The target is a DUF4258 domain-containing protein from Bacteroidota, possibly a single domain of it: MLFEYSNHCLEQMHVRNISKQIIDSVMNKPDSIIYEKNKQQIYQKVTGQYLYRVFVNANRIPTLIKTVYKTSKISKYKTL

The starting antibody Fv, with VH and VL each numbered sequentially: VH: EVQLVESGGGLVQPGGSLRLSCAASEFTVSEYSMSWVRQAPGKGLEWVSVISRDGYAYYADSVKGRFTISRDNSKNTLYLQMNSLRAEDTGVYYCARLHVGPLEYWGQGTLVTVSS VL: DIQMTQSPSSLSASVGDRVTITCQASQDILELLNWYQQKPGKAPKLLIFDADDLATGVPSRFSASGSGTDFTFTISSLQPEDIATYYCHQEFSYPGTFGQGTRLEIK

Backbone model:
Amino acid sequence: MLFEYSNHCLEQMHVRNISKQIIDSVMNKPDSIIYEKNKQQIYQKVTGQYLYRVFVNANRIPTLIKTVYKTSKISKYKTL
Amino acid sequence: EVQLVESGGGLVQPGGSLRLSCAASEFTVSEYSMSWVRQAPGKGLEWVSVISRDGYAYYADSVKGRFTISRDNSKNTLYLQMNSLRAEDTGVYYCARLHVGPLEYWGQGTLVTVSS
Amino acid sequence: DIQMTQSPSSLSASVGDRVTITCQASQDILELLNWYQQKPGKAPKLLIFDADDLATGVPSRFSASGSGTDFTFTISSLQPEDIATYYCHQEFSYPGTFGQGTRLEIK
Repeated sequence: MLFEYSNHCLEQMHVRNISKQIIDSVMNKPDSIIYEKNKQQIYQKVTGQYLYRVFVNANRIPTLIKTVYKTSKISKYKTL
Repeated sequence: EVQLVESGGGLVQPGGSLRLSCAASEFTVSEYSMSWVRQAPGKGLEWVSVISRDGYAYYADSVKGRFTISRDNSKNTLYLQMNSLRAEDTGVYYCARLHVGPLEYWGQGTLVTVSS
Repeated sequence: DIQMTQSPSSLSASVGDRVTITCQASQDILELLNWYQQKPGKAPKLLIFDADDLATGVPSRFSASGSGTDFTFTISSLQPEDIATYYCHQEFSYPGTFGQGTRLEIK
């Protein structure tokens, strides 16, 4: 899957120690995808003790990754 | 038992320079993102700078171009080089370790006074 | 820069009171907001991270909620040791900005 990172997302990945390899895993094999209006989407995957949440704008070509974070609050966001 | 101890603060004239140190114990500085946060006397907290474990550095606009965050892994120490100091840089400077974003551990701070 | 606005700027309350402090972001910051306590002459201490998660060792009388732009911090039953200034802090983007603080005093 082809996608780009916003500058904001790169800053968050650097400071939060979230690798591009983790992002690739979430984008290619998500546990769930939340579809929001205007082609805003949230790709989610549990890896280790964390849920990774990747926020994308699917209006862009290639798809733009806007931001990412990880959380230990897995059950809060597991709607499926 | 994570500890952060800042040093290097003092009185300096406007236009002068200081280098702050933050000695870390019970963890390796290069394995975490580290920040500097300052507080003017009687005022609120202001974020100054962060360095990622891979060495990417980010700065508040008010200090960009004048301050440099760095670390020396052999000494397990974080630094803030402060150049072209101004009166508004006066305050207590804290170093802090990030844990997946939040500033989880803080030092006790070192006072910097920029005065004629 | 993302502006963080706390309300109120200062607050007086009695022991046992419920205390509420709010924080508003100038744009959507998701849940990437933390709350810090600073007692006079001390370094700040992390109380709550990611909008509503209690840090280790923080008493259960502290709680928080919110997402997007509007966030709330609550002390359910004020204790004498809770005298401090409280700050919200966004980590959505750099510079990671703090609210101006809320000074809490005991009546």

All structures and outcomes here come from computational prediction, not from laboratory measurement.

## Variant 1: VL Tyr94

Q: Relative to the starting design, would VL tyrosine 94 to methionine be expected to raise or lower binding?

A: Raise it, most likely. In CDR-L3, Tyr94 rests against target Val15. Methionine keeps that contact and also reaches target Glu11, so its flexible side chain may fit this helix better than a rigid ring. The gain comes despite a lost hydrogen bond between the VH Val100 backbone and target Arg16. This variant becomes the baseline.

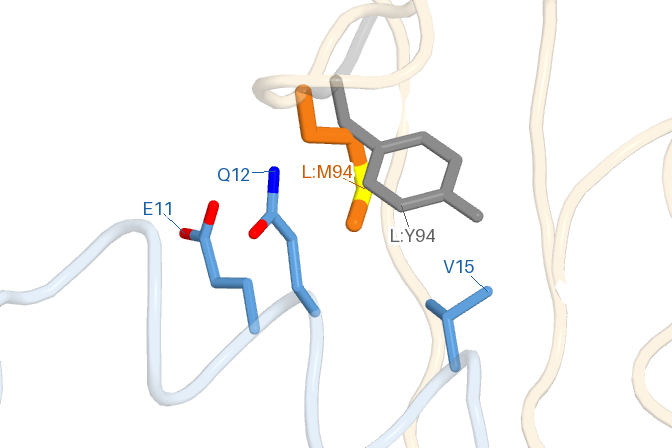
VL tyrosine 94 to methionine, with the old side chain gray, the new one orange, and target Glu11, Gln12 and Val15 blue. Only one of the repeated predictions is pictured each time, with dashes for its possible hydrogen bonds; the text follows the consensus of the predictions, so the two can differ.

## Variant 2: VH Arg53

Q: Would you expect VH arginine 53 to tryptophan to destabilise the complex?

A: No, predicted stability stays about the same. This CDR-H2 residue still touches target Asn17 and now hydrogen-bonds to it and to the target His14 backbone. VH Asp54 also engages His14, but VH Tyr58 loses its hydrogen bond there and VH Val50 leaves target Val15. Gains and losses may cancel, and the baseline stays.

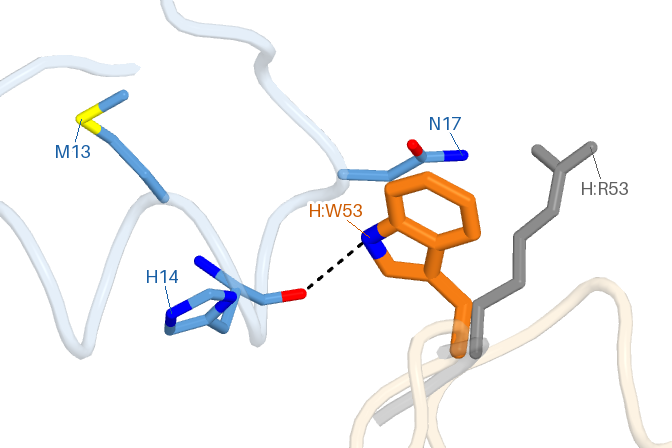
VH arginine 53 to tryptophan, with target Met13, His14 and Asn17.

## Variant 3: VH Tyr56

Q: Does VH tyrosine 56 to asparagine improve predicted binding?

A: No, it is predicted to bind far worse. Tyr56 in CDR-H2 lies against target His14, whereas the asparagine variant cannot be placed reliably on the target. A small amide may lack the broad surface that a ring offers histidine. The baseline keeps tyrosine.

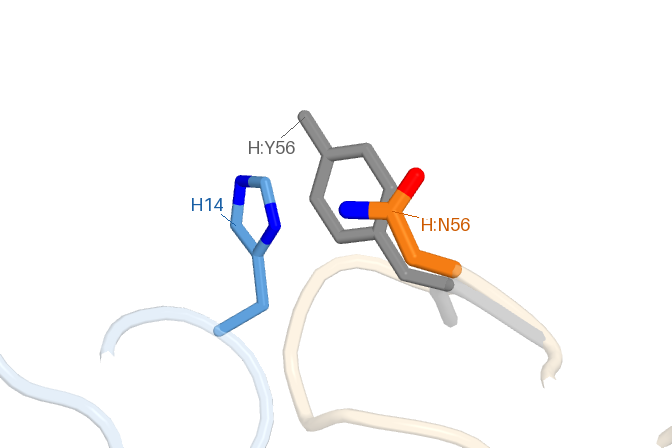
VH tyrosine 56 to asparagine, with target His14.

## Variant 4: VH Ser33

Q: Relative to the baseline, would VH serine 33 to threonine be expected to raise or lower binding?

A: Neither; binding likely stays about the same. At this CDR-H1 position, both residues touch target Val15 and hydrogen-bond to its backbone, presumably through the hydroxyl they share. VH Val50 loses contact with Val15 at no evident cost. Serine stays.

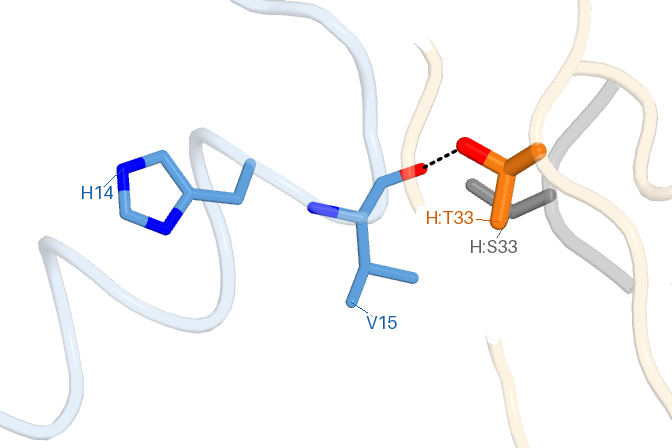
VH serine 33 to threonine, with target His14 and Val15.

## Variant 5: VH Arg53

Q: Would you expect VH arginine 53 to lysine to destabilise the complex?

A: No, stability is expected to hold steady. Lysine, also long and positive, meets target Asn17 as arginine does. Together with the tryptophan result, this suggests a tolerant position. The baseline is unchanged.

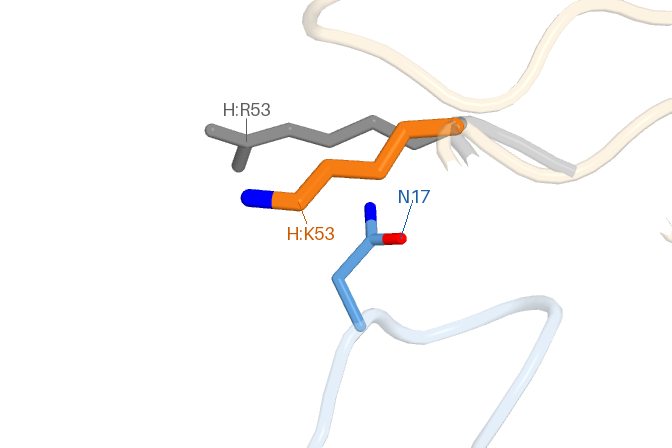
VH arginine 53 to lysine, with target Asn17.

## Variant 6: VH Tyr56

Q: Is VH tyrosine 56 to arginine predicted to make the antibody bind better?

A: No, predicted binding falls sharply. No dependable arrangement of the complex emerges, so what replaces the tyrosine contact with target His14 is unknown. Length alone apparently cannot stand in for the ring, and the substitution is dropped.

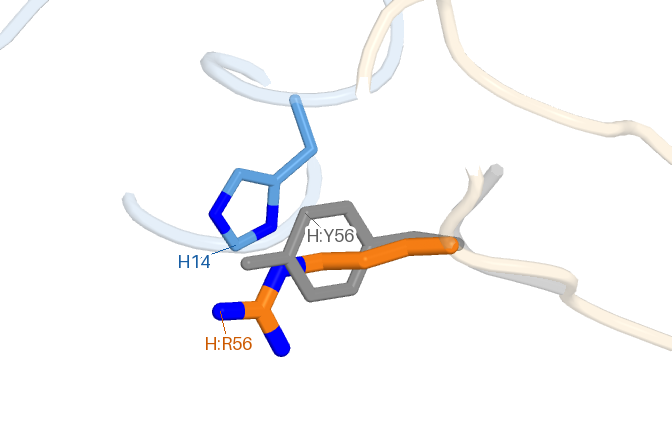
VH tyrosine 56 to arginine, with target His14.

## Variant 7: VL Leu54

Q: Would VL leucine 54 to valine be expected to raise or lower binding?

A: Neither; expected binding is essentially unchanged. Although the position belongs to CDR-L2, neither residue makes a consistent contact with the target, which probably explains why shortening it matters little. Leucine stays.

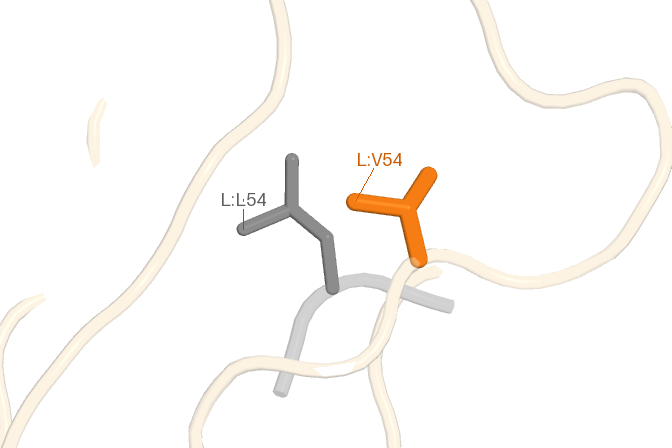
VL leucine 54 to valine, with no target residue near enough to draw.

## Variant 8: VL Glu91

Q: Would you expect VL glutamate 91 to aspartate to destabilise the complex?

A: No, the complex is predicted to be stabilised. This CDR-L3 residue keeps its backbone hydrogen bond to target Arg16, and VH Val100 now touches that arginine too. The shorter acid may let the loops settle around Arg16 while keeping a complementary charge nearby. Asp91 joins Met94 in the baseline VL.

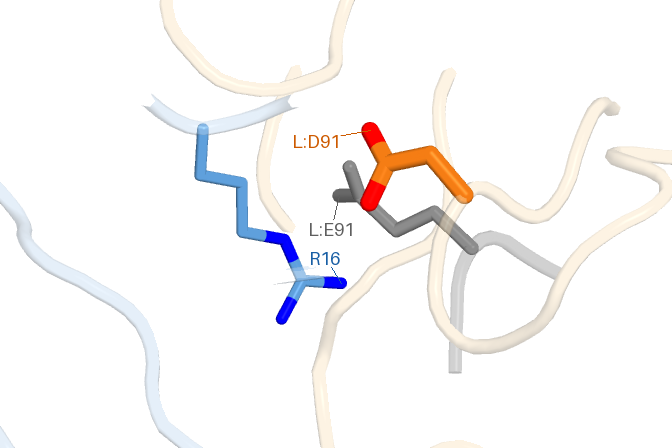
VL glutamate 91 to aspartate, with target Arg16.

## Variant 9: VL Leu32

Q: Does VL leucine 32 to lysine improve predicted binding?

A: No, it is predicted to bind worse. Both residues sit against target Tyr69 from CDR-L1, and VH Arg53 even gains a hydrogen bond to target Asn17, so the contacts do not explain the decline. Partly burying a charge may be costly. The baseline keeps leucine.

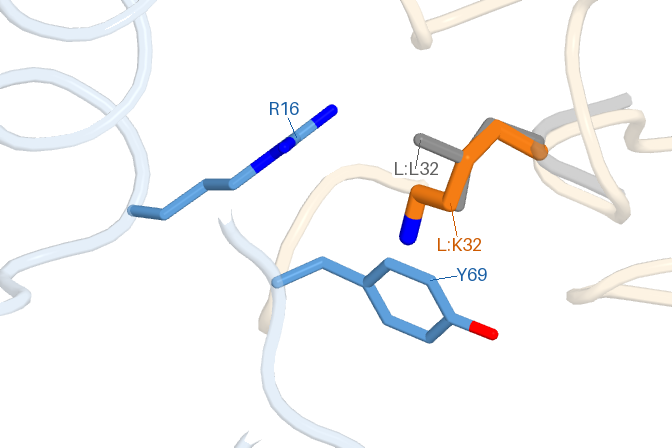
VL leucine 32 to lysine, with target Arg16 and Tyr69.

## Variant 10: VH Ser52

Q: Relative to the baseline, would VH serine 52 to aspartate be expected to raise or lower binding?

A: Lower it, most likely, and by a lot. Ser52 in CDR-H2 nestles against target His14, but with aspartate the modelled placement becomes uncertain. The spot may be too confined for a larger, charged group. Serine stays.

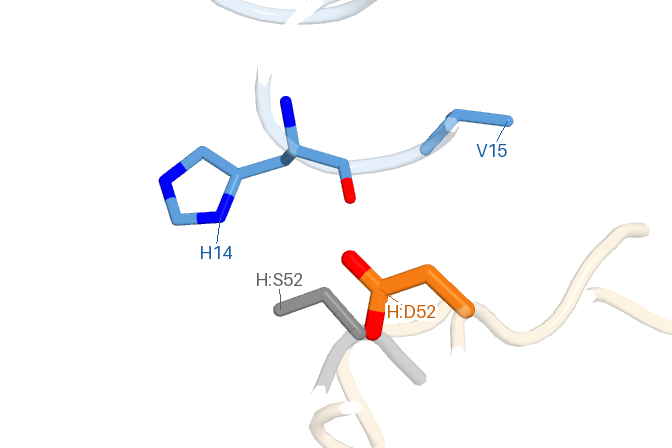
VH serine 52 to aspartate, with target His14 and Val15.

## Variant 11: VH Val100

Q: Would you expect VH valine 100 to asparagine to destabilise the complex?

A: No, the prediction is a more stable complex. Val100 in CDR-H3 leans on target Arg16 and Lys70. Asparagine keeps the Lys70 contact, makes a backbone hydrogen bond with Arg16 and hydrogen-bonds to target Tyr50.

An amide seems to suit these polar neighbours, even though VH Val50 leaves target Val15 and VL Phe92 loses a backbone hydrogen bond to Arg16. Asn100 enters the baseline.

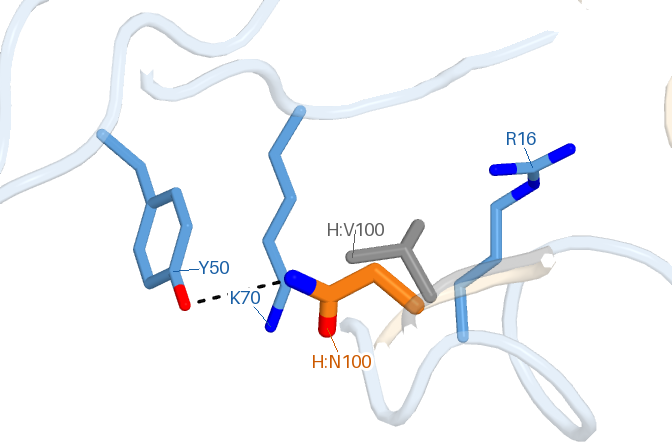
VH valine 100 to asparagine, with target Arg16, Tyr50 and Lys70.

## Variant 12: VH Gly101

Q: Is VH glycine 101 to tryptophan predicted to make the antibody bind better?

A: No, computed binding is far worse. Gly101 in CDR-H3 only grazes target Arg16, while tryptophan presses against it. That added contact does not itself explain the loss; the ring may crowd the site, or the loop may need glycine's backbone freedom. Glycine stays.

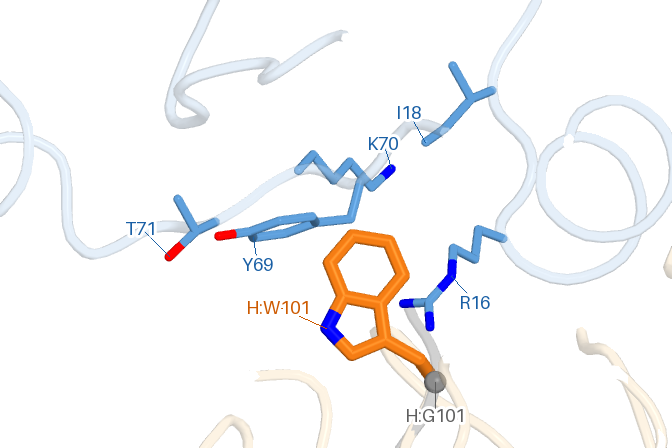
VH glycine 101 to tryptophan, with target Arg16, Ile18, Tyr69, Lys70 and Thr71.

## Variant 13: VL Glu31

Q: Would VL glutamate 31 to leucine be expected to raise or lower binding?

A: Lower it, according to the prediction. Glu31 in CDR-L1 forms a salt bridge with target Arg53 and a hydrogen bond with target Tyr69. Leucine's nonpolar side chain can make neither, and its new contact with target Tyr77 apparently fails to compensate. The baseline keeps glutamate.

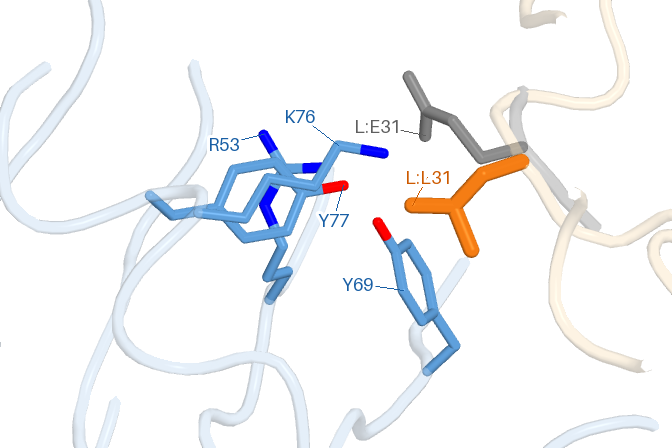
VL glutamate 31 to leucine, with target Arg53, Tyr69, Lys76 and Tyr77.

## Variant 14: VH Tyr56

Q: Would you expect VH tyrosine 56 to histidine to destabilise the complex?

A: No, modelled stability is much the same. Histidine lies against target His14 as tyrosine does. Since asparagine and arginine fare so poorly, an aromatic ring is probably what counts here. With nothing gained, tyrosine stays.

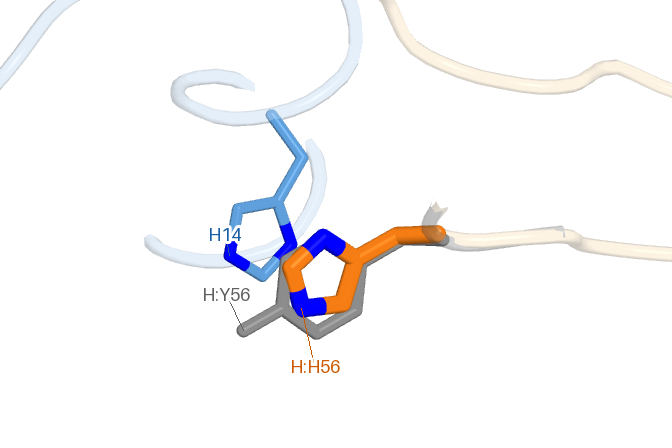
VH tyrosine 56 to histidine, with target His14.

## Variant 15: VL Asp53

Q: Does VL aspartate 53 to serine improve predicted binding?

A: No, predicted binding stays about the same. Asp53 in CDR-L2 rests against target Lys73, which serine scarcely reaches. The charge may be dispensable because neighbouring VL Asp52 already pairs with that lysine. The baseline is unchanged.

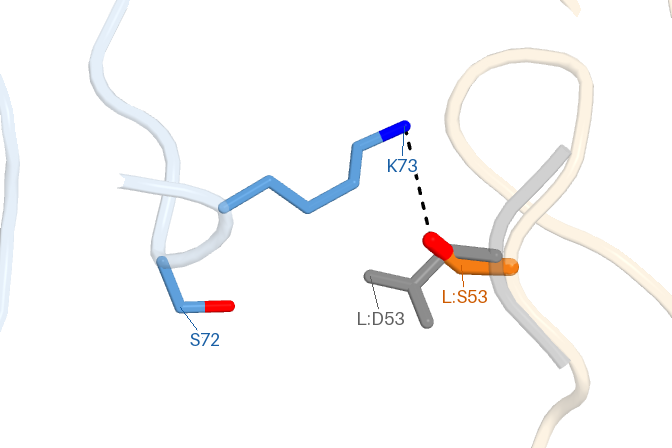
VL aspartate 53 to serine, with target Ser72 and Lys73.

## The resulting design

The best design overall is variant 11, which combines VL tyrosine 94 to methionine, VL glutamate 91 to aspartate and VH valine 100 to asparagine. It is predicted to bind far better than the start, and its interface is modelled with confidence.

Its sequence: VH: EVQLVESGGGLVQPGGSLRLSCAASEFTVSEYSMSWVRQAPGKGLEWVSVISRDGYAYYADSVKGRFTISRDNSKNTLYLQMNSLRAEDTGVYYCARLHNGPLEYWGQGTLVTVSS VL: DIQMTQSPSSLSASVGDRVTITCQASQDILELLNWYQQKPGKAPKLLIFDADDLATGVPSRFSASGSGTDFTFTISSLQPEDIATYYCHQDFSMPGTFGQGTRLEIK

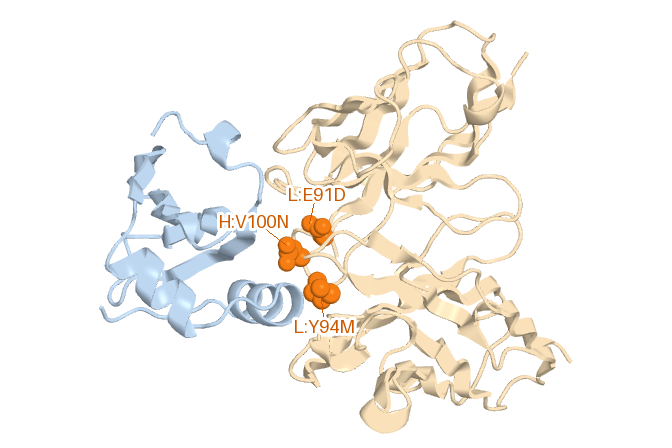
The whole final complex, with the target pale blue, the binder pale orange and the side chains that differ from the start as orange spheres.

## What the predictions favor

Along the target helix bearing Glu11, His14 and Val15, the predictions favor an aromatic ring at VH 56, a small serine at VH 52 and flexible methionine at VL 94. Around target Arg16, they favor a short acid at VL 91, which forms a salt bridge with it in the final design, and an amide at VH 100, which reaches target Tyr50. Beside target Tyr69, they favor hydrophobic VL Leu32 and acidic VL Glu31, the partner of target Arg53.

VH Tyr58 and VL Leu30, Asp52 and Phe92 also contact the target, but no variant tests them. VH 33 and 53 and VL 53 and 54 accept the substitutions tried without benefit. The changes to avoid are removing the ring at VH 56, placing aspartate at VH 52 or bulk at VH 101 and, less severely, putting lysine at VL 32 or trading the acid at VL 31 for a nonpolar side chain.